Client: The target is adenylyl-sulfate kinase, from bacteria, and the binder is a small helical protein.
Target sequence: MKRASIFWFTGLSGAGKTTIALGVRKALQQVGLSVAIFDGDDIRSRLHRDLGFSPEDIRLNNKLIAELCATEREYYDVILVPIISPFDDSRRAARKLLAPDFYEIHCDARLDVVVSRDTKGLYDRAYSGALDNMIGVSPDTPYEKPLNPDLRIDTSAMPVQGAVDLMRHFVSSKTKLEDNEKV
Starting binder sequence: MSEEERERKRRFAILQADKIIEEIERLVEMLKSGKYSDEEAKSKYLLIVLMASVLVDYVRDYLS

Modelled complex:
């Protein structure tokens, strides 16, 4: 049985979390590791009729993903969780459930940078009033920056491949491989 | 897909189904106790739905 190390992302929409997770999975799969990605948009789409975007639903989504990690972790070497995870209490609850081998990854991008990039069109919809509960924009859903993340990636200040390489090295350093069989 | 890979995927699907059965049993125990909030019940059944959705992905990949 495997026991995956869990890499729990946090950061604003548009901070590069999914892109980093995909690049890391590709690199680790090339060296034979089994890697799962539990993407927040994908999880929400599976539960769409029962889960909205209120603060309560955001907390519930985070709780469900943490519980999924607990059940799936024996099948993978690594689980990457590219989600916003805006609330500190949700991140602390996930750590309590999944430690040891739980790592909080802050994809740190300034709000003005992600708004100007607006790669999914979500900020435009939020500021026009077409989208409610946009995290980091709506007063009911503030983004609470982590105080002591296990890794901080400044995604405003580096190329995407640099962020992928940084994360890949971190993941490799925290993942127990059966072998360092350099004889 | 090789016969060995197909068998490995079948075994993983069985393991996933067993975990879903365990969570359903925990839901039944919770309901029988009468000691739960609406939020606790919702959280439990949504976890079961999510796990079942993941199981379907495993099975779909090899049944084609």
């Amino acid at each position: 049985m495997k026991r995956a190390s869990i890499f729990w992302f946090t950061g604003l929409s548009g901070a590069g979390k999914t892109t980093i997770a995909l690049g890391v999975r590709k690199a680790l799969q090339q060296v034979g590791l089994s890697v799962a990605i539990f993407d927040g948009d994908d999880i929400r789409s599976r539960l769409h009729r029962d889960l909205g975007f209120s603060p309560e639903d955001i907390r519930l989504n985070n709780k469900l993903i943490a519980e999924l990690c607990a059940t799936e972790r024996e099948y993978y070497d690594v689980i990457l969780v590219p989600i916003i995870s805006p609330f500190d209490d949700s991140r602390r609850a996930a750590r309590k459930l999944l430690a040891p081998d739980f790592y909080e990854i802050h994809c740190d991008a300034r709000l003005d940078v992600v708004v100007s990039r607006d790669t999914k069109g979500l900020y435009d919809r939020a500021y026009s009033g077409a989208l409610d509960n946009m995290i980091g924009v709506s007063p009911d859903t503030p983004y609470e920056k982590p105080l002591n993340p296990d890794l901080r990636i400044d995604t405003s200040a580096m190329p995407v491949q640099g962020a992928v390489d940084l994360m890949r090295h971190f993941v490799s350093s925290k993942t127990k491989l059966e072998d360092n069989e350099k004889v | 897909m090789s016969e060995e890979e197909r068998e490995r995927k079948r075994r993983f699907a069985i393991l996933q189904a067993d975990k879903i059965i365990e969570e359903i049993e925990r839901l039944v125990e919770m309901l029988k106790s009468g000691k739960y909030s609406d939020e606790e019940a919702k959280s439990k059944y949504l976890l079961i739905v999510l796990m079942a959705s993941v199981l379907v992905d495993y099975v779909r990949d090899y049944l084609s």
Everything we discuss, structures and effects alike, is computed: the complexes are predicted and the designs are ranked on their modelled interfaces, with nothing measured. The starting design is the first reference. The first candidate carries Tyr58→Trp, near the end of the binder's second helix. What does the larger aromatic ring do?

Consultant: The calculation is indifferent to it, ranking the candidate level with the reference, so the starting design stays. Tyr58 has no steady contact with the target, and neither does Trp58. Elsewhere, the binder's Glu39 comes close to the target's Glu56, a pairing of like charges. Extra aromatic surface probably counts for little where it finds nothing to rest against.

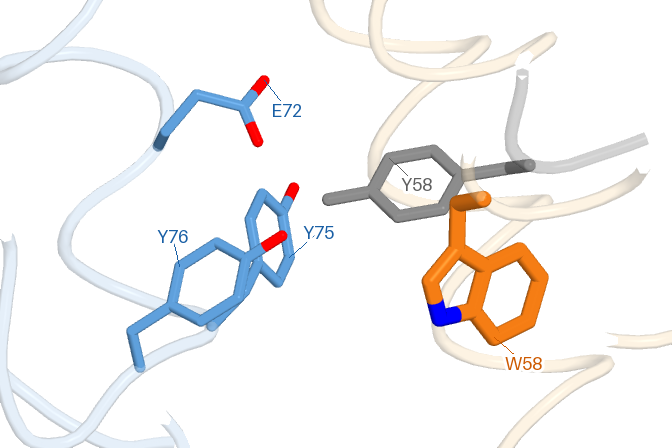
Close-up of Tyr58→Trp, with the old side chain in gray, the new one in orange and the target's Glu72, Tyr75 and Tyr76 in blue. Only one of the repeated predictions is pictured each time, with dashes for its possible hydrogen bonds; the discussion ignores those that don't recur across predictions.

Client: On the first helix, the next candidate has Lys19→Tyr. In the reference, Lys19 forms a salt bridge with the target's Glu74 and lies against its Tyr75. Can an aromatic residue take over?

Consultant: This mutation is strongly disfavored by the calculation, and the reference is unchanged. With Tyr19, the model no longer places the binder reliably, so there are no new contacts to read. A likely reason is charge: Tyr is neutral and cannot replace the salt bridge to Glu74.

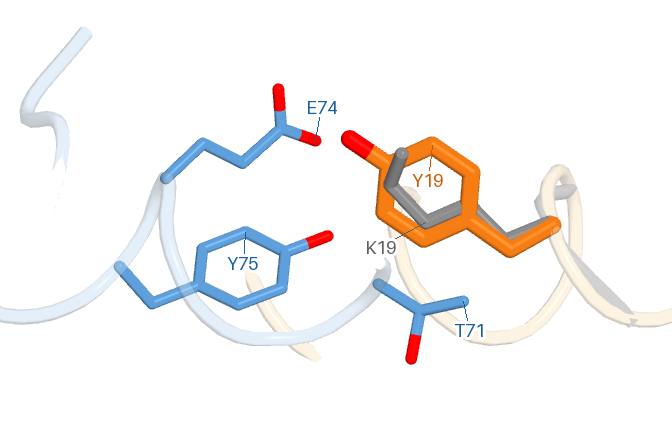
Close-up of Lys19→Tyr, laid onto the earlier design's pose, with the target's Thr71, Glu74 and Tyr75.

Client: Now a double candidate on the same helix, Gln16→Tyr/Lys19→Asn. Gln16 hydrogen bonds to the target's Glu72 and also touches Tyr75. Does the pair work?

Consultant: Predicted affinity falls sharply, and the reference stands. Again the predicted complex is too uncertain to show what either new residue does. What is at stake is clear enough: Gln16's hydrogen bond and Lys19's salt bridge. Asn, like Tyr, has no charge to offer Glu74, which may contribute, but the two mutations are tested together and their shares cannot be separated.

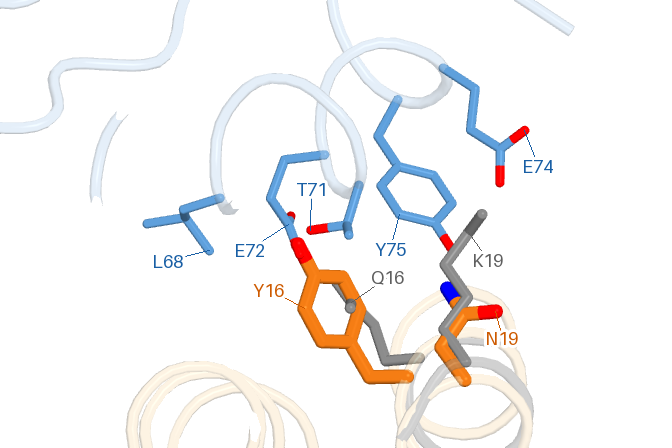
Close-up of Gln16→Tyr/Lys19→Asn, laid onto the earlier design's pose, with the target's Leu68, Thr71, Glu72, Glu74 and Tyr75.

Client: Turning to the second helix, the candidate is Leu46→Lys/Asp57→Asn. Leu46 rests on the target's Asp50 and Leu64, while the binder's Asp57 forms a salt bridge with the target's Arg46. What happens?

Consultant: It ranks far worse, so neither mutation is kept. No dependable arrangement of the two chains emerges. Asn57 is uncharged, so it cannot keep the salt bridge to Arg46, and that plausibly hurts. Whether Lys46 does harm as well is something this pair leaves open.

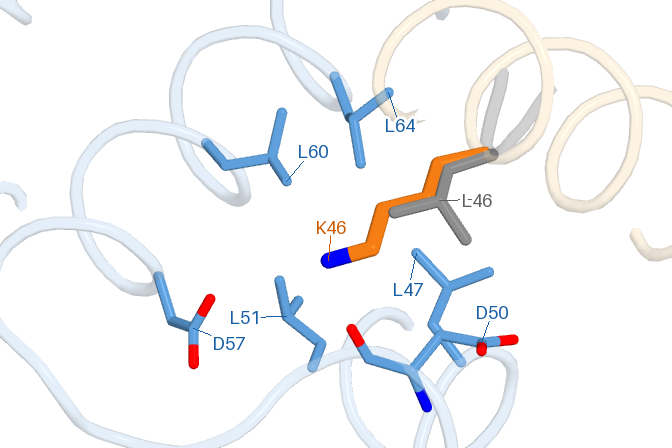
Close-up of Leu46→Lys, laid onto the earlier design's pose, with the target's Leu47, Asp50, Leu51, Asp57, Leu60 and Leu64.

Client: Another candidate keeps the acid at that last position: Lys42→His/Asp57→Glu. Lys42, also on the second helix, hydrogen bonds to the backbone of the target's Asp50 and packs against Leu60. Is the retained charge enough?

Consultant: No, the predicted effect is strongly negative, and the reference remains. The interface cannot be modelled with confidence here either. Glu57 still carries a negative charge, so lost charge at that position is not the explanation. The longer Glu side chain, the replacement of Lys42, or both could be responsible, and the contacts do not say which.

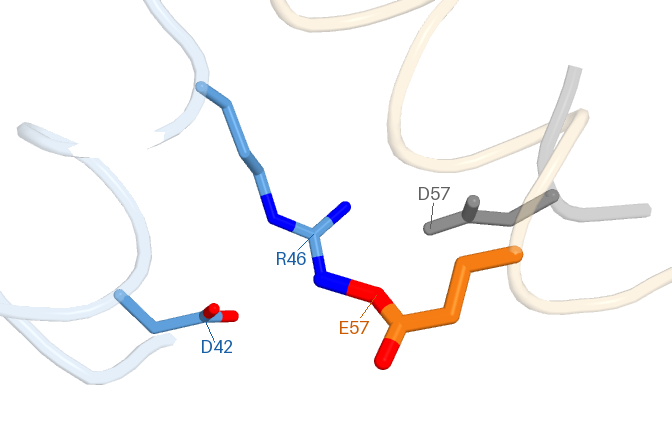
Close-up of Asp57→Glu, with the target's Asp42 and Arg46.

Client: Back to position 58, where Tyr touches nothing steadily and Trp did no better. This candidate has Tyr58→His alone. Does a smaller, more polar ring change anything?

Consultant: Predicted affinity rises by a large margin, and this candidate becomes the reference. His58 hydrogen bonds to the target's Glu72 and packs on both Glu72 and Tyr75. Elsewhere, Lys19 gains a hydrogen bond to the backbone of Thr71, and Lys42 a salt bridge with the target's Asp57. A compact, polar aromatic ring probably suits this spot, with an acid and a Tyr side by side. Why the original Tyr, also able to hydrogen bond, fails to engage is not evident from the contacts.

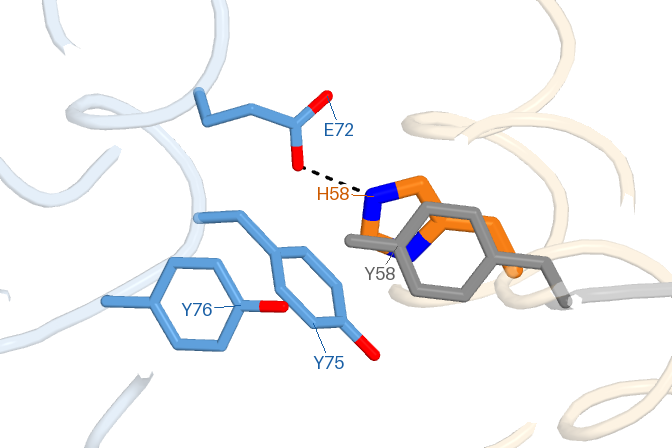
Close-up of Tyr58→His, with the target's Glu72, Tyr75 and Tyr76.

Client: With His58 in place, the next candidate adds Leu47→Phe, in the middle of the second helix. Leu47 touches only the target's Glu67. Is there room for a bigger side chain?

Consultant: There appears to be, since the candidate ranks better and replaces the reference. Phe47 reaches Leu64 and Leu68 while still packing on Glu67. On the first helix, Phe12 also comes to rest on the target's Met1. The likeliest reason is size: the larger hydrophobic ring covers more of the target's greasy surface than Leu does.

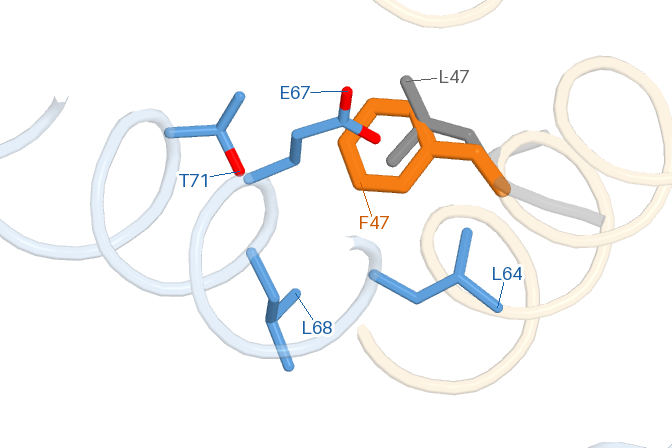
Close-up of Leu47→Phe, with the target's Leu64, Glu67, Leu68 and Thr71.

Client: Position 46 again, this time alone: Leu46→Arg. In the present reference, Leu46 packs on the target's Leu47, Asp50 and Leu64. Could a positive charge exploit that Asp?

Consultant: The calculation strongly disfavors it, and Leu46 stays. Arg46 does not pair with Asp50. It lies instead against the target's Leu51, Leu60 and Leu64, and the salt bridge between the binder's Lys42 and the target's Asp57 disappears. A second positive charge so near Lys42 may disturb that pairing.

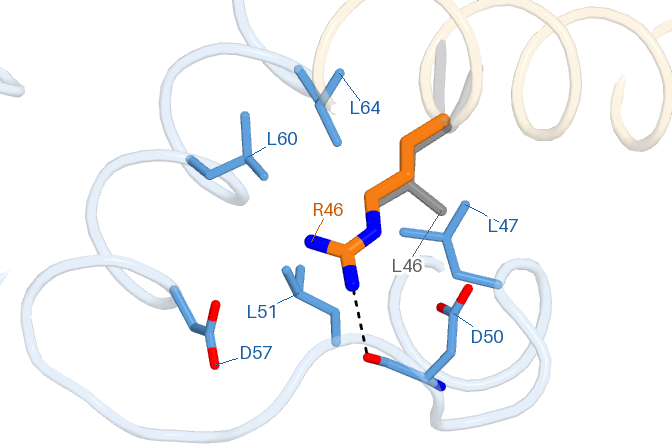
Close-up of Leu46→Arg, with the target's Leu47, Asp50, Leu51, Asp57, Leu60 and Leu64.

Client: On the first helix, a candidate trims a hydrophobic residue with Leu15→Val. What does the smaller side chain cost?

Consultant: Nothing noticeable: the two designs rank about equally, and the reference is kept. Leu15 makes only a glancing contact with the target's Met1 here, and Val15 makes none that holds. With so little touching to begin with, there is probably little to lose.

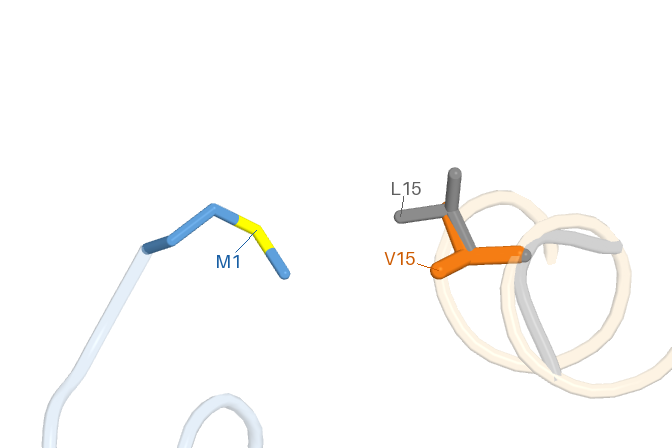
Close-up of Leu15→Val, with the target's Met1.

Client: The next candidate is Phe12→His/His58→Tyr. Phe12 packs on the target's Met1, Glu72, Glu74 and Tyr75, and the second mutation restores the original Tyr. Does swapping the rings around pay off?

Consultant: The prediction shows no real change, so Phe12 and His58 both remain. His12 hydrogen bonds to Glu72 and packs on Tyr75 and Tyr76. Tyr58 now does engage, hydrogen bonding to Glu72 and Tyr76, though it gives up its neighbor's packing on Tyr75. Leu15 and Tyr45 gain contacts, with Tyr75 and Asp50 respectively, while Arg8 and Lys9 lose theirs with Tyr75. Gains and losses may simply offset each other, and the pair does not reveal what either mutation does alone.

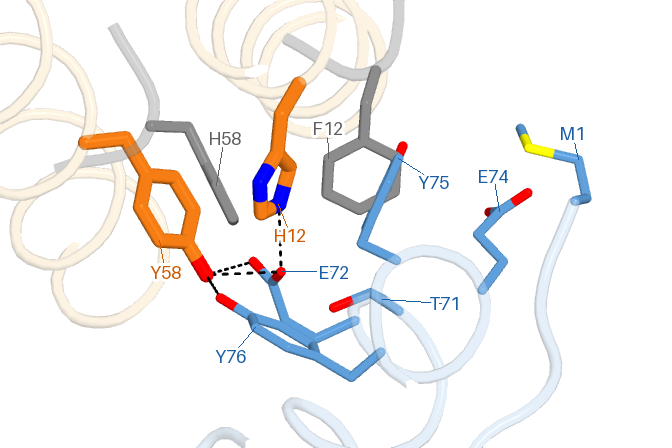
Close-up of Phe12→His/His58→Tyr, with the target's Met1, Thr71, Glu72, Glu74, Tyr75 and Tyr76.

Client: Here is a candidate touching both helices: Gln16→Glu/Leu50→Val. Gln16 hydrogen bonds to Glu72 and to the backbone of Thr71. Leu50 packs on the target's Ile43, Arg46, Leu64 and Leu68. How does it fare?

Consultant: Much worse than the reference, which is retained. Glu16 loses both hydrogen bonds and sits near Glu72, where two negative charges should repel. Val50 keeps Ile43 and Leu68 and touches the target's Leu47, but lets go of Arg46 and Leu64. Either change could weaken the modelled interface, and this candidate cannot divide the blame.

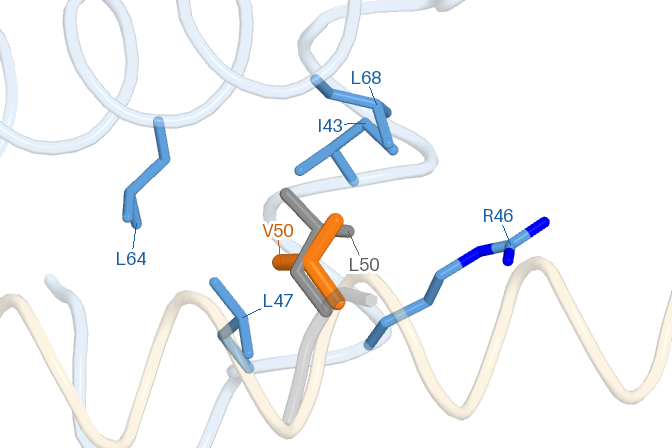
Close-up of Leu50→Val, with the target's Ile43, Arg46, Leu47, Leu64 and Leu68.

Client: Phe12→His returns, now paired with a neutral polar residue at position 46: Phe12→His/Leu46→Gln. What does the calculation make of it?

Consultant: It is favored, and both mutations enter the reference. His12 hydrogen bonds to Glu72 and packs on Tyr75 and Tyr76. Gln46 hydrogen bonds to the target's Asp50 and to the backbone of His48, while packing on Leu47, His48 and Leu64. Gln16 and Leu15 also settle on Tyr75. Gln probably succeeds in contacting this mixed surface because it is polar without adding charge. Still, the gain belongs to the pair, not to either mutation.

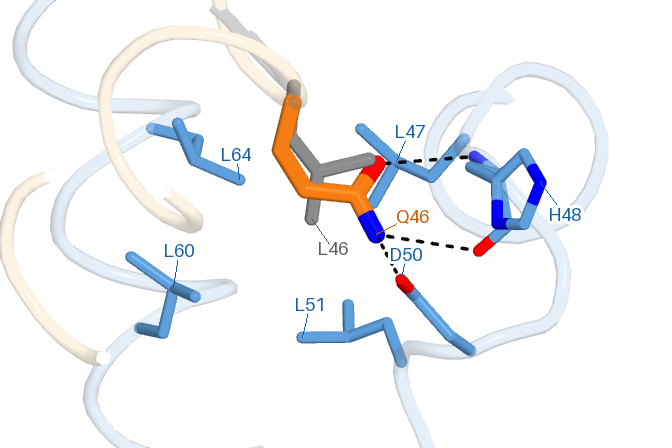
Close-up of Leu46→Gln, with the target's Leu47, His48, Asp50, Leu51, Leu60 and Leu64.

Client: Next, Phe47→His/Ser53→Tyr on the second helix. Phe47 packs on Leu64, Glu67, Leu68 and Thr71. Ser53 hydrogen bonds to the target's Arg46 through both its side chain and its backbone. Are these positions adaptable?

Consultant: Not to this pair, which sends predicted affinity down steeply and leaves the reference in place. The model gives no trustworthy placement for the altered binder. Tyr is much bulkier than Ser and may not fit so close to Arg46, while His is more polar than Phe against a largely hydrophobic patch. The two effects remain entangled.

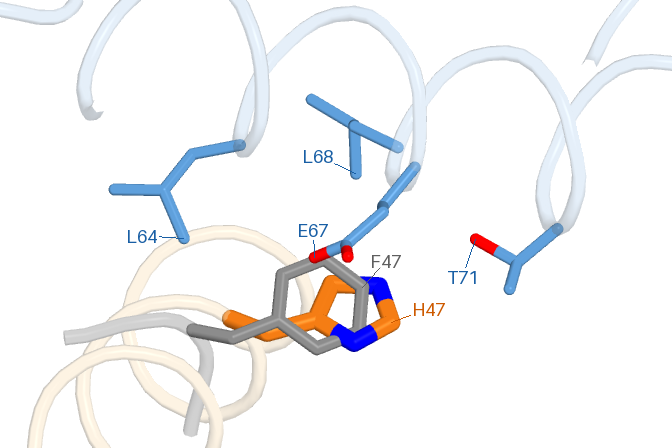
Close-up of Phe47→His, with the target's Leu64, Glu67, Leu68 and Thr71.

Client: Position 50 now gets a test by itself, with Leu50→Ile. The two residues are equally large and equally greasy. Does the swap matter?

Consultant: It matters a great deal: the candidate ranks far worse, and Leu50 stays. Ile50 still packs on the target's Ile43, Leu47, Leu64 and Leu68 but loses Arg46. Further off, Lys19 loses its packing on Thr71, Lys42 its packing on Leu51, and Gln46 its hydrogen bond to the backbone of His48. Since size and polarity are matched, side-chain shape is the probable cause.

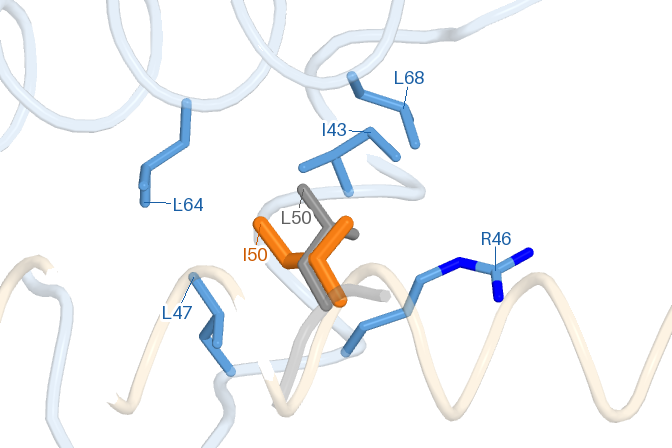
Close-up of Leu50→Ile, with the target's Ile43, Arg46, Leu47, Leu64 and Leu68.

Client: The following candidate is Leu15→Lys/Val54→Ile. Leu15 now packs on Tyr75, and Val54, on the second helix, packs on the target's Arg46 and Leu68. Any effect?

Consultant: None to speak of, and the reference carries on unchanged. Lys15 still packs on Tyr75, and Ile54 keeps both of Val54's partners. Curiously, Lys19 loses its salt bridge with Glu74 and its hydrogen bond to the backbone of Thr71, yet the ranking holds. The contacts do not explain why that loss goes unpunished.

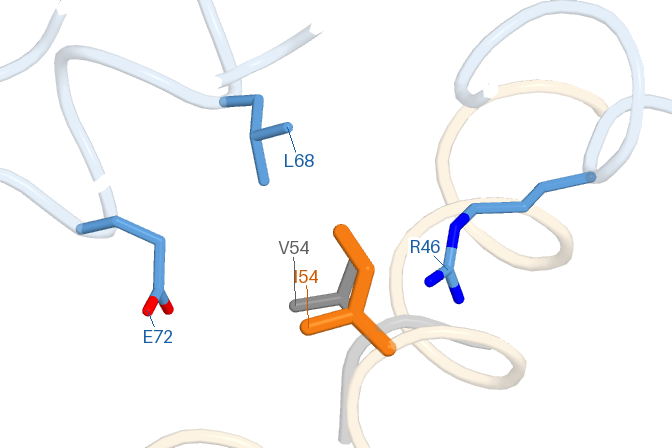
Close-up of Val54→Ile from the paired candidate, with the target's Arg46, Leu68 and Glu72.

Client: Then take Val54→Ile on its own. Does the slightly larger side chain show a benefit without its partner?

Consultant: It doesn't; the candidate and the reference rank alike, and Val54 is kept. Ile54 packs on the same Arg46 and Leu68. Some contacts elsewhere fade, including His58's hydrogen bond to Glu72 and Leu50's packing on Leu64. One more carbon probably changes little when the partners stay the same.

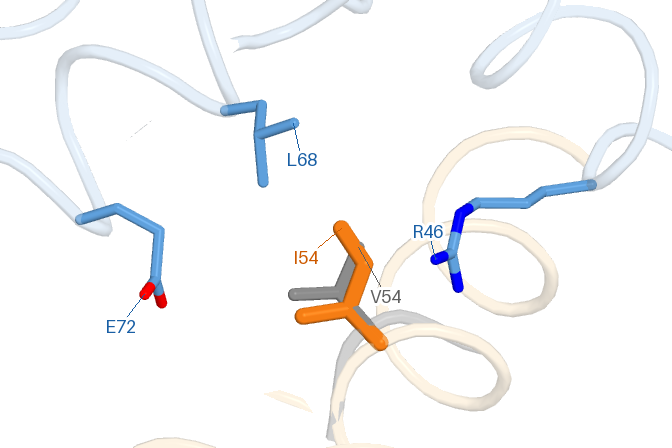
Close-up of Val54→Ile as a single mutation, with the target's Arg46, Leu68 and Glu72.

Client: One candidate alters a residue with no steady target contact: Ala13→Leu, on the first helix. Is that position free to change?

Consultant: Apparently not, as the mutation is disfavored and Ala13 remains. Leu13 makes no steady contact with the target either. However, Gln16 loses its packing on Tyr75, and His58 loses both its hydrogen bond to and its packing on Glu72. The bulkier side chain may subtly shift the neighboring residues, though the contacts only hint at this.

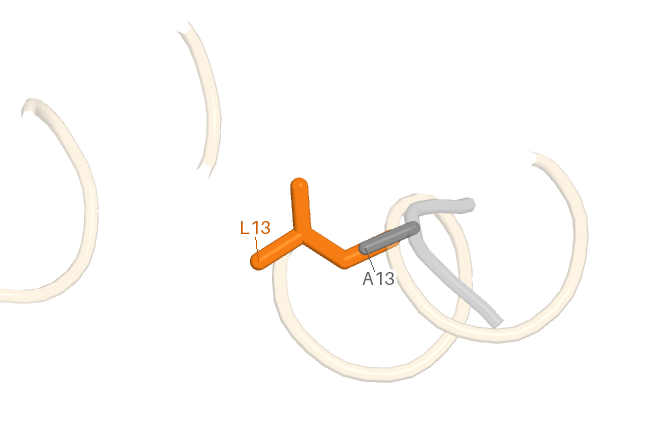
Close-up of Ala13→Leu, with no target residue near enough to be drawn.

Client: Which design stands as the overall best, then?

Consultant: The one carrying Phe12→His, Leu46→Gln, Leu47→Phe and Tyr58→His, which ranks far better than the starting design.
Best design sequence: MSEEERERKRRHAILQADKIIEEIERLVEMLKSGKYSDEEAKSKYQFIVLMASVLVDHVRDYLS

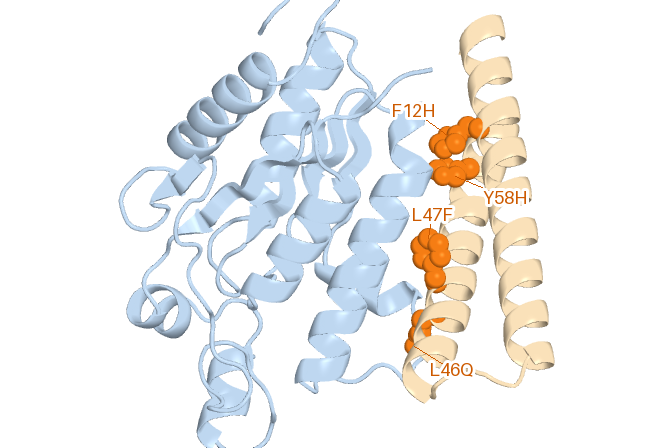
The whole final complex, with the target in pale blue, the binder in pale orange and the side chains that differ from the start as orange spheres.

Client: What does this target want from a binder?

Consultant: The predictions favor matching each patch of its surface with a different chemistry.

Around Glu72, Glu74 and Tyr75, they favor polar and positive side chains. His58 has the clearest support, having been tested alone. His12 makes similar contacts, but its benefit is known only alongside Gln46. Gln16 suits Glu72, and an acid there puts like charges together. Lys19 is best kept: Tyr is strongly disfavored, and Asn fails in a pair, although one candidate loses the Lys19 salt bridge without ranking worse.

Near Asp50 and Leu64, position 46 favors a neutral side chain. Leu works, Gln does better in its pair, and Arg is strongly disfavored. Lys42 belongs beside it, reaching Asp50 and the target's Asp57, though His was tried there only in a failed pair.

Across the greasy strip of Leu64 and Leu68, the predictions favor a large hydrophobic residue at 47, where Phe beats Leu, and specifically Leu at 50, where even Ile is heavily penalized. Position 54 accepts Val or Ile equally.

At the target's Arg46, the safest choice is to keep the small Ser53 and the acidic Asp57; changes at both fail, but only in pairs.

Finally, avoid bulk at position 13, even though it faces no target residue. Position 15 is more forgiving. All of this is what the calculations favor, and whether any of these designs truly binds remains unknown.